# Side-chain replacements in an antibody Fv against a DUF4258 protein

An arginine in a loop near the target's C-terminus was the most distinctive residue of this site, a positive charge beside a largely nonpolar stretch of strands and loops. The target was a DUF4258 domain-containing protein from Acidiferrobacter sp. SPIII_3, possibly a single domain of it. All structures and binding effects here were computed, not measured.

Target: MDCSEVKFSGHAVQRMFERDIPKAAIMAIINNGEIIQHYPSGVSVLILGFAGNRPLHVVVARLPEGGTCLVVTTYVPDPQIWSDDYRSRRTP

Starting Fv: VH: EVQLVESGGGLVKPGGSLRLSCAASGYNFSDSELHWVRQAPGKGLEWIGYIFLLIDYKHYNEKFKTRFTISVDKAKNSAYLQMNSLRAEDTAVYYCTRRELGKLEFDYWGQGTLVTVSS VL: DIQMTQSPSSLSASVGDRVTITCRASEDIQNYLAWYQQKPGKVPKLLIYDAARLQTGVPSRFSGTGSGTDYTLTISSLQPEDVATYFCQQSKKAPETFGQGTKLEIK

Backbone model:
């Protein structure tokens, strides 16, 4: 994802602290991760990446001015919800 | 406990205007999406649009974009739907509903407020 | 726009019956589907999200299945309190759209 500036919401910072996700991991995923979902509004995407062996999902919005991205939230994908490759929601 | 309460519905003549309110409580209003949905009598639910409160981004169903406007007052934990140039087919119950960040479902709904557009 | 078609539009069943309600999308929605219950005079209530995930507090007699364009809500043993209108909703693509609803009654 091509962002000239990355900002973090207070919500995302709290989630990163609670889930032990370092900022450097989020920055690497924004730069090198795979966009696996576009949200219906068209301003947010879900990015899959990894910190070592740890899968991470990062929700990122593009601000209206372009170039600036906001990290909305992040989490470790739950294997009961997400496929083994973390790209799709499971069909139970 | 999450609550959403709509108000401001009533009877209005064709061509008139109304402003609906949605008062939110029991959660962090700014860390969510707030959506408006309506249900005409005997009909299904119809998505009107929403506001993404973290960035004040609005998106509307094209059907309503020229006549309806979403706004917020974050200090009051409230969203508004301004409806202009109302027509008989705008008669419906209007709901507000929320979506949590990163989710795709509407987990809490208000009770709705009835708008009747009639001469 | 993605069109959501529910069937049947209404049905009547006895307490204890297995009830199924279907929802078909006009294109693949990749499990971006939710089910809602609206009891008479009540607010809509989320039952199922992500096509098959049961919302907290929803009885286990409710379940969701399906993929692609075809999705089903099942009530394994109908209870009197399940009298309601049921709606599906896609969140794959804006404008987000709902099925027309299925009115469920007890005979």
């Amino acid at each position: 994802m091509d962002c000239s500036e990355v900002k973090f919401s207070g919500h995302a910072v709290q989630r990163m602290f609670e889930r032990d996700i370092p900022k450097a991991a989020i920055m690497a995923i924004i730069n090198n991760g795979e966009i696996i979902q576009h949200y219906p509004s068209g301003v947010s995407v879900l990015i899959l990446g990894f910190a070592g062996n740890r899968p991470l999902h990062v929700v990122v919005a593009r601000l209206p001015e372009g170039g600036t991205c906001l990290v909305v939230t992040t989490y470790v994908p739950d294997p009961q919800i997400w496929s083994d490759d973390y790209r799709s929601r499971r069909t139970p | 406990e999450v609550q959403l309460v709509e108000s401001g519905g009533g009877l209005v003549k064709p061509g008139g205007s109304l402003r609906l309110s949605c008062a939110a409580s029991g959660y962090n209003f700014s860390d969510s999406e707030l959506h408006w949905v309506r249900q005409a009598p005997g009909k299904g639910l119809e998505w009107i649009g929403y506001i993404f409160l973290l960035i004040d981004y609005k998106h509307y169903n094209e059907k309503f974009k020229t006549r309806f406007t979403i706004s917020v007052d974050k200090a009051k934990n409230s969203a508004y739907l301004q409806m202009n140039s109302l027509r008989a087919e705008d008669t419906a119950v209007y709901y507000c509903t929320r979506r949590e960040l990163g989710k795709l479902e509407f987990d809490y709904w208000g009770q709705g407020t009835l708008v009747t557009v009639s001469s | 726009d993605i069109q959501m078609t529910q069937s049947p539009s209404s049905l009547s069943a006895s307490v204890g019956d297995r009830v199924t309600i279907t929802c078909r999308a006009s294109e693949d929605i990749q499990n971006y589907l939710a089910w809602y219950q609206q009891k008479p005079g009540k607010v809509p209530k989320l039952l199922i999200y992500d096509a098959a995930r049961l919302q907290t507090g929803v009885p286990s007699r409710f379940s969701g299945t399906g993929s692609g364009t075809d999705y089903t809500l099942t009530i394994s043993s109908l209870q009197p309190e399940d009298v309601a209108t049921y709606f599906c909703q896609q969140s794959k693509k804006a404008p987000e759209t709902f099925g027309q609803g299925t009115k469920l009654e007890i005979k």

H: and L: mark the binder's heavy and light chains, and unprefixed residues belong to the target. Numbering is sequential along each chain.

In the starting model, CDR-H2 lay across Ser41, Val43, Leu63, Leu70 and Val72, while CDR-H3 met His11, Tyr39, Pro40 and Val72. CDR-L1 and CDR-L2 faced Arg89. Each design was made from the baseline, the best sequence up to that point, and compared with it.

## L:Ala94→Leu

L:Ala94→Leu was expected to weaken binding greatly. The CDR-L3 alanine had only grazed Pro40, and with leucine the complex could not be modelled reliably. A branched side chain may not have fitted beside this target loop.

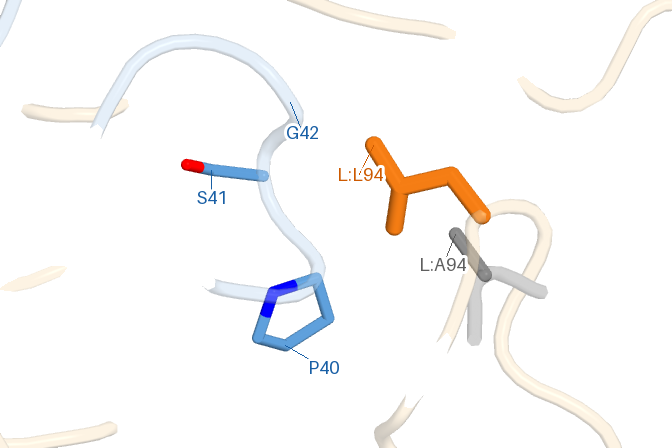
L:Ala94→Leu near Pro40, Ser41 and Gly42, with the old side chain gray, the new one orange and target residues blue. Here and below, any dashes link polar atoms that lie close in one sampled model; the discussion ignores those that don't recur across predictions.

## H:Arg99→Asn / L:Ala94→Tyr

My guess from the modelling was that H:Arg99→Asn / L:Ala94→Tyr weakened binding severely. Both original residues, in CDR-H3 and CDR-L3, had brushed Pro40, and no dependable binding arrangement emerged. Tyrosine may have crowded the loop, but its effect could not be separated from losing the arginine.

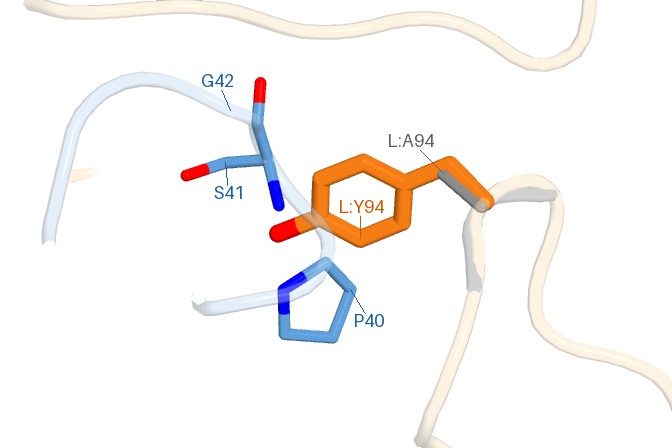
L:Ala94→Tyr beside Pro40, Ser41 and Gly42, with the variant laid onto the baseline pose.

## H:Tyr57→Phe / L:Asp50→Arg

With H:Tyr57→Phe / L:Asp50→Arg, predicted binding dropped sharply. H:Tyr57 had rested against Val43, and L:Asp50 in CDR-L2 had formed a salt bridge with Arg89. The variant's placement was uncertain. Setting arginine against arginine seemed more disruptive than removing a hydroxyl, though neither replacement was tested alone.

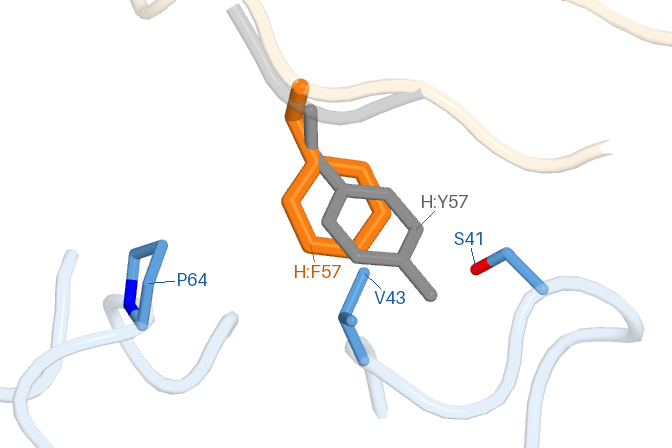
H:Tyr57→Phe near Ser41, Val43 and Pro64, overlaid on the baseline pose.

## H:Phe52→Pro / H:Leu104→Ala

H:Phe52→Pro / H:Leu104→Ala was expected to weaken binding greatly. The CDR-H2 phenylalanine had covered Val72, and the CDR-H3 leucine had lain against Tyr39 and Pro40. No credible complex remained. Both replacements removed nonpolar surface, and proline might also have distorted the backbone.

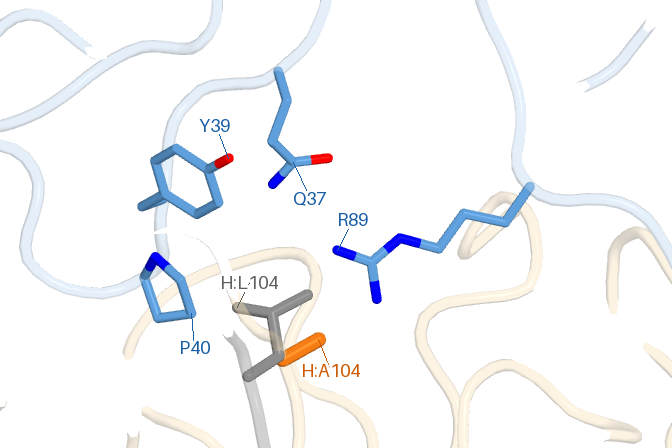
H:Leu104→Ala with Gln37, Tyr39, Pro40 and Arg89.

## H:Leu101→Tyr

My reading of the prediction was that H:Leu101→Tyr weakened binding. Leucine in CDR-H3 had touched both His11 and Val72, whereas tyrosine kept only Val72. H:Asp31 gained a hydrogen bond to His11, but that apparently did not make up for the flat ring's poorer fit.

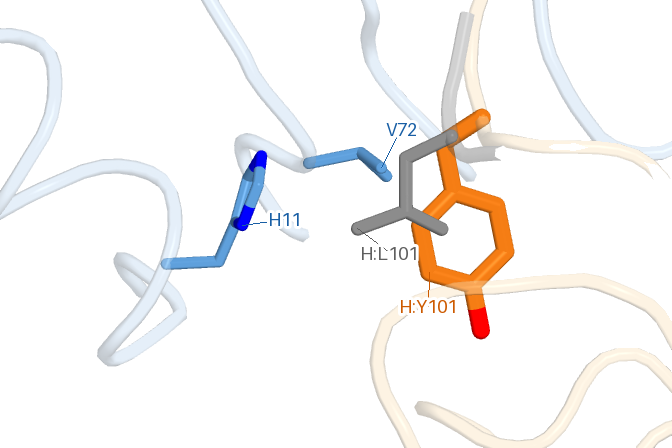
H:Leu101→Tyr with His11 and Val72.

## L:Asp50→Gln / L:Lys93→Leu

Under L:Asp50→Gln / L:Lys93→Leu, modelled binding fell. Neutral glutamine lost the Arg89 salt bridge and found no lasting partner. The CDR-L3 lysine had skimmed Pro40, but leucine met Phe17 in a different binding pose. That contact therefore reflected a relocated antibody, and responsibility for the loss stayed unresolved.

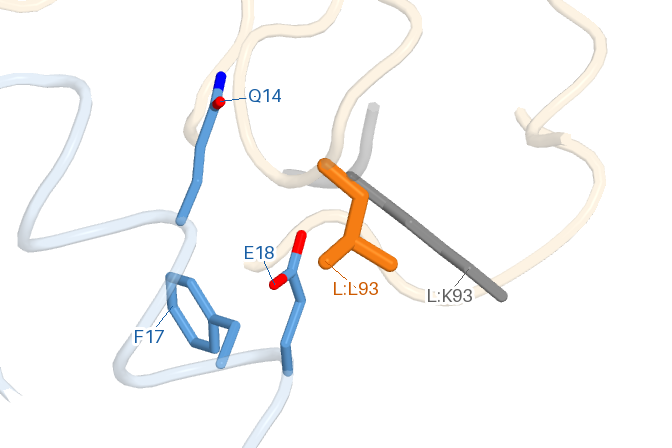
L:Lys93→Leu near Gln14, Phe17 and Glu18, with the old binder laid onto the new pose.

## H:Gly102→Val

H:Gly102→Val was expected to weaken binding severely. This CDR-H3 glycine had hydrogen-bonded to Tyr39 through its backbone, and the valine variant could not be placed with confidence. Glycine permits close approach and unusual backbone angles, either of which valine could have prevented.

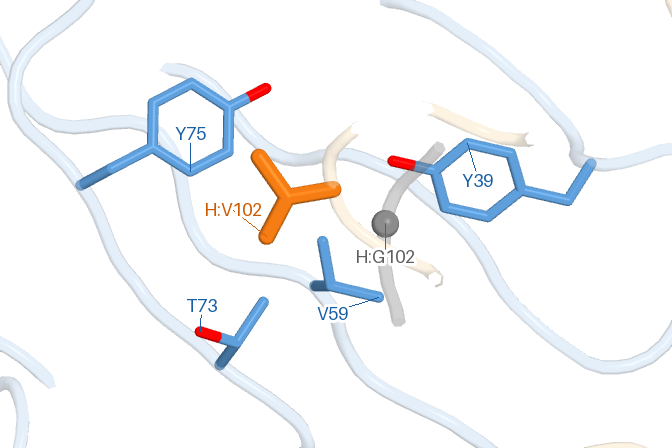
H:Gly102→Val among Tyr39, Val59, Thr73 and Tyr75.

## H:Tyr50→Ala / H:Leu54→Ala

My guess from the model was that H:Tyr50→Ala / H:Leu54→Ala weakened binding. In CDR-H2, the tyrosine's hydrogen bond and packing with Ser41 vanished. Leucine had spanned Ser9, Leu70 and Val72, while alanine scarcely reached Leu70. H:Phe52 also lost Val72, and although H:Tyr57 picked up Pro64, the paired truncations probably left the surface underfilled.

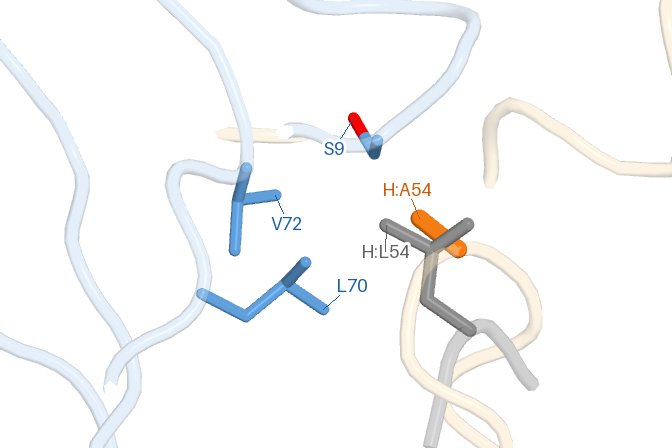
H:Leu54→Ala facing Ser9, Leu70 and Val72.

## H:Leu101→Phe / L:Ala94→Leu

With H:Leu101→Phe / L:Ala94→Leu, computed binding dropped steeply. The original residues had touched His11 and Val72, and marginally Pro40, respectively; the variant gave no trustworthy pose. L:Ala94→Leu alone had done the same, so little could be learned about phenylalanine.

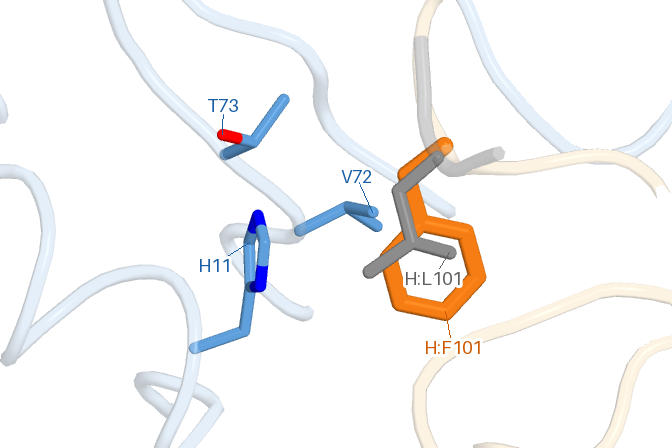
H:Leu101→Phe with His11, Val72 and Thr73.

## L:Ala94→Asn

L:Ala94→Asn was expected to weaken binding. Where alanine had made glancing contact, asparagine pressed against Pro40 and hydrogen-bonded to its backbone through both main chain and side chain. These added contacts did not explain the loss, although every larger residue tried here had appeared in a poorer design.

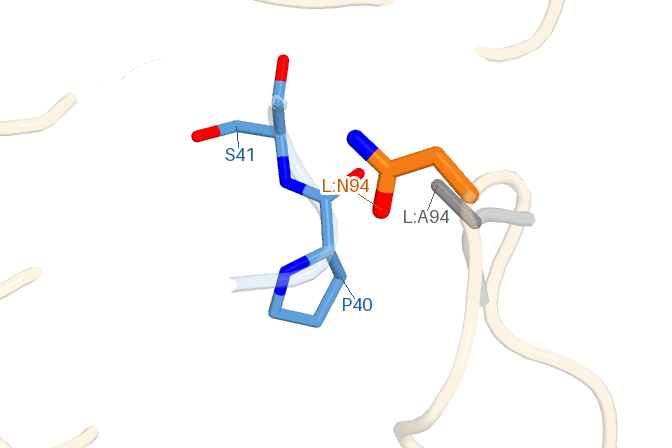
L:Ala94→Asn beside Pro40 and Ser41.

## H:Ile55→Trp

I took the prediction to mean that H:Ile55→Trp weakened binding. Isoleucine in CDR-H2 had contacted Leu63, and tryptophan extended this to Ala61, Arg62, Thr68, Cys69 and Leu70. L:Tyr32 gained a hydrogen bond to Arg89, but H:Leu54 lost Val72. The large ring may have won its surface by displacing a well-seated neighbour.

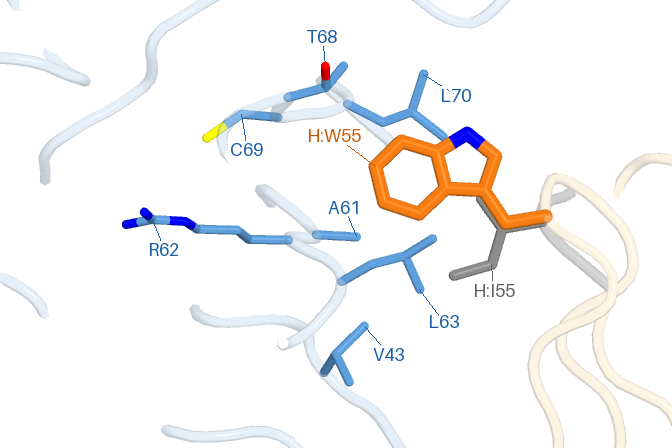
H:Ile55→Trp among Val43, Ala61, Arg62, Leu63, Thr68, Cys69 and Leu70.

## H:His59→Thr

After H:His59→Thr, predicted binding held about steady. The CDR-H2 histidine had hydrogen-bonded to the Ser41 backbone, while the shorter threonine made no persistent contact. That bond apparently contributed little, perhaps because water could substitute. The baseline kept histidine.

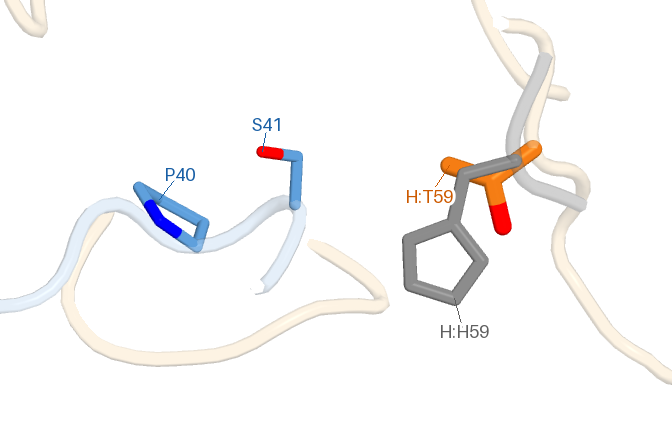
H:His59→Thr near Pro40 and Ser41.

## H:Gly102→Gln

H:Gly102→Gln was expected to weaken binding greatly. The glycine's backbone bond to Tyr39 gave way to an unreliable model. Flexible, polar glutamine fared like valine, which suggested a problem of space or backbone shape more than polarity.

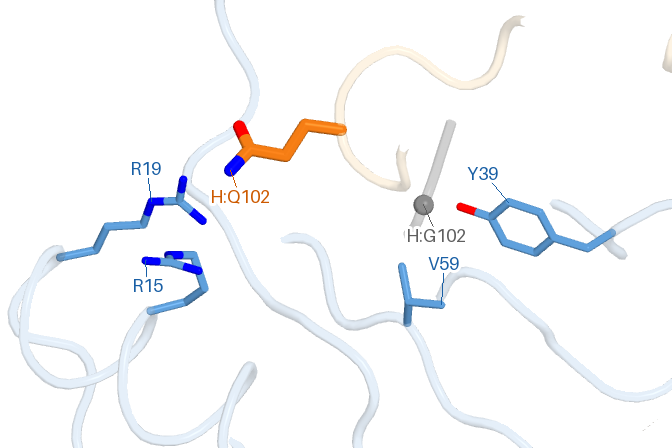
H:Gly102→Gln near Arg15, Arg19, Tyr39 and Val59, overlaid on the baseline pose.

## H:Phe52→Gln / L:Ala52→Val

My guess from the computation was that H:Phe52→Gln / L:Ala52→Val weakened binding severely. Glutamine hardly reached Val72, which phenylalanine had covered, although H:Ile55 gained Leu70. In CDR-L2, valine kept alanine's contact with Pro92. Lost aromatic packing was the likelier cause, but the pairing left this unproven.

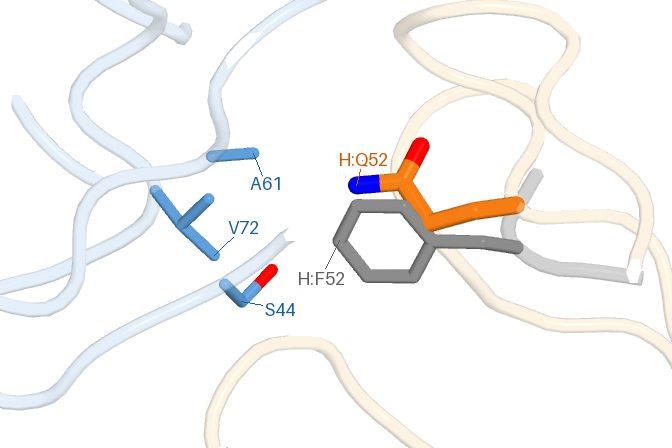
H:Phe52→Gln with Ser44, Ala61 and Val72.

## H:Leu101→Gln / L:Ala52→Leu

With H:Leu101→Gln / L:Ala52→Leu, modelled binding fell sharply. No convincing pose replaced the one in which H:Leu101 met His11 and Val72 and L:Ala52 met Pro92. An amide on a nonpolar patch, extra bulk at the target's tail, or both could have been responsible.

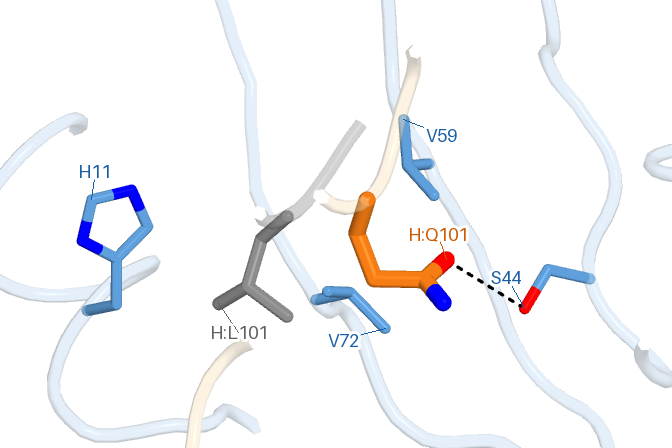
H:Leu101→Gln among His11, Ser44, Val59 and Val72.

## L:Arg53→Phe

L:Arg53→Phe was expected to improve binding. The CDR-L2 arginine had hydrogen-bonded to the Gln80 backbone, whereas phenylalanine settled against Ile81. Covering a nonpolar side chain was plausibly worth more than that bond, and removing a positive charge near Arg89 and Arg90 may have helped. This design became the baseline.

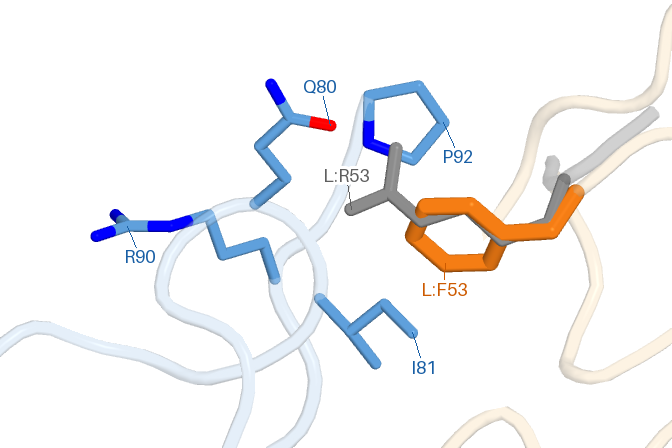
L:Arg53→Phe with Gln80, Ile81, Arg90 and Pro92.

## H:Gly102→Arg

My reading of the model was that H:Gly102→Arg weakened binding greatly against the new baseline. Glycine had still bonded to Tyr39, and arginine gave no well-defined complex. Nonpolar, polar and charged replacements had now fared alike, implying that the position had no tolerance for these side chains whatever their chemistry.

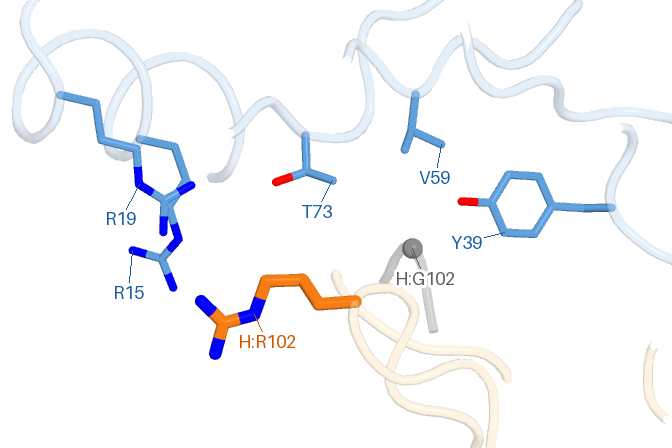
H:Gly102→Arg near Arg15, Arg19, Tyr39, Val59 and Thr73, overlaid on the baseline pose.

## L:Asn31→Leu / L:Tyr32→Asp

With L:Asn31→Leu / L:Tyr32→Asp, predicted binding rose. In CDR-L1, asparagine had only skirted Arg89, Arg90 and Thr91, while leucine lay against Arg89 and Thr91. Aspartate traded tyrosine's Gln37 hydrogen bond and its packing with Gln37 and Arg89 for a salt bridge to Arg89. L:Gln30 also gained a backbone hydrogen bond to that arginine.

Pairing a carboxylate for the arginine's charged tip with a leucine for its nonpolar stem made chemical sense, though neither could be credited alone. Both were carried forward.

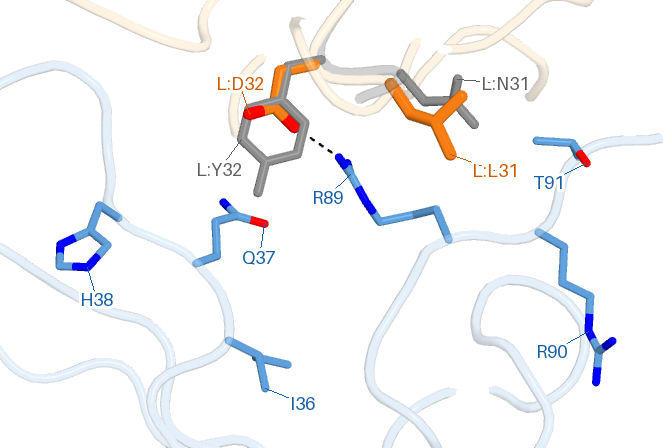
L:Asn31→Leu / L:Tyr32→Asp with Ile36, Gln37, His38, Arg89, Arg90 and Thr91.

## The resulting Fv

The best design overall carried L:Asn31→Leu / L:Tyr32→Asp / L:Arg53→Phe, with the heavy chain unchanged. It was predicted to bind far better than the start, and its interface was modelled with confidence.

Final Fv: VH: EVQLVESGGGLVKPGGSLRLSCAASGYNFSDSELHWVRQAPGKGLEWIGYIFLLIDYKHYNEKFKTRFTISVDKAKNSAYLQMNSLRAEDTAVYYCTRRELGKLEFDYWGQGTLVTVSS VL: DIQMTQSPSSLSASVGDRVTITCRASEDIQLDLAWYQQKPGKVPKLLIYDAAFLQTGVPSRFSGTGSGTDYTLTISSLQPEDVATYFCQQSKKAPETFGQGTKLEIK

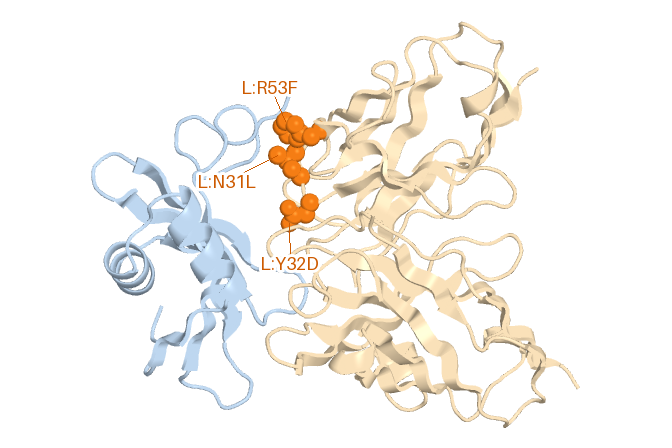
The whole final complex, with the target pale blue, the binder pale orange and side chains differing from the start as orange spheres.

## What this target wanted

Around Arg89, the predictions favored carboxylates at L:32 and L:50 with leucine at L:31. Nearby Ile81 suited an aromatic ring at L:53 better than arginine.

Over Val72, Leu70, Leu63 and His11, they favored the existing nonpolar set of H:Phe52, H:Leu54, H:Ile55 and H:Leu101. At the Tyr39–Ser41 loop they favored glycine at H:102 and alanine at L:94, both making backbone hydrogen bonds in the final model, supported by H:Leu104 and H:Tyr50. Evidence for H:50, H:52, H:54, H:104, L:50 and the alanine at L:52 came only from paired replacements. H:59 tolerated threonine.

The predictions argued against any added side chain at H:102, more bulk at L:94, large rings at H:55 or H:101, smaller or polar residues over Val72, and loss of negative charge at L:50. Extra contacts alone were a poor guide to predicted binding.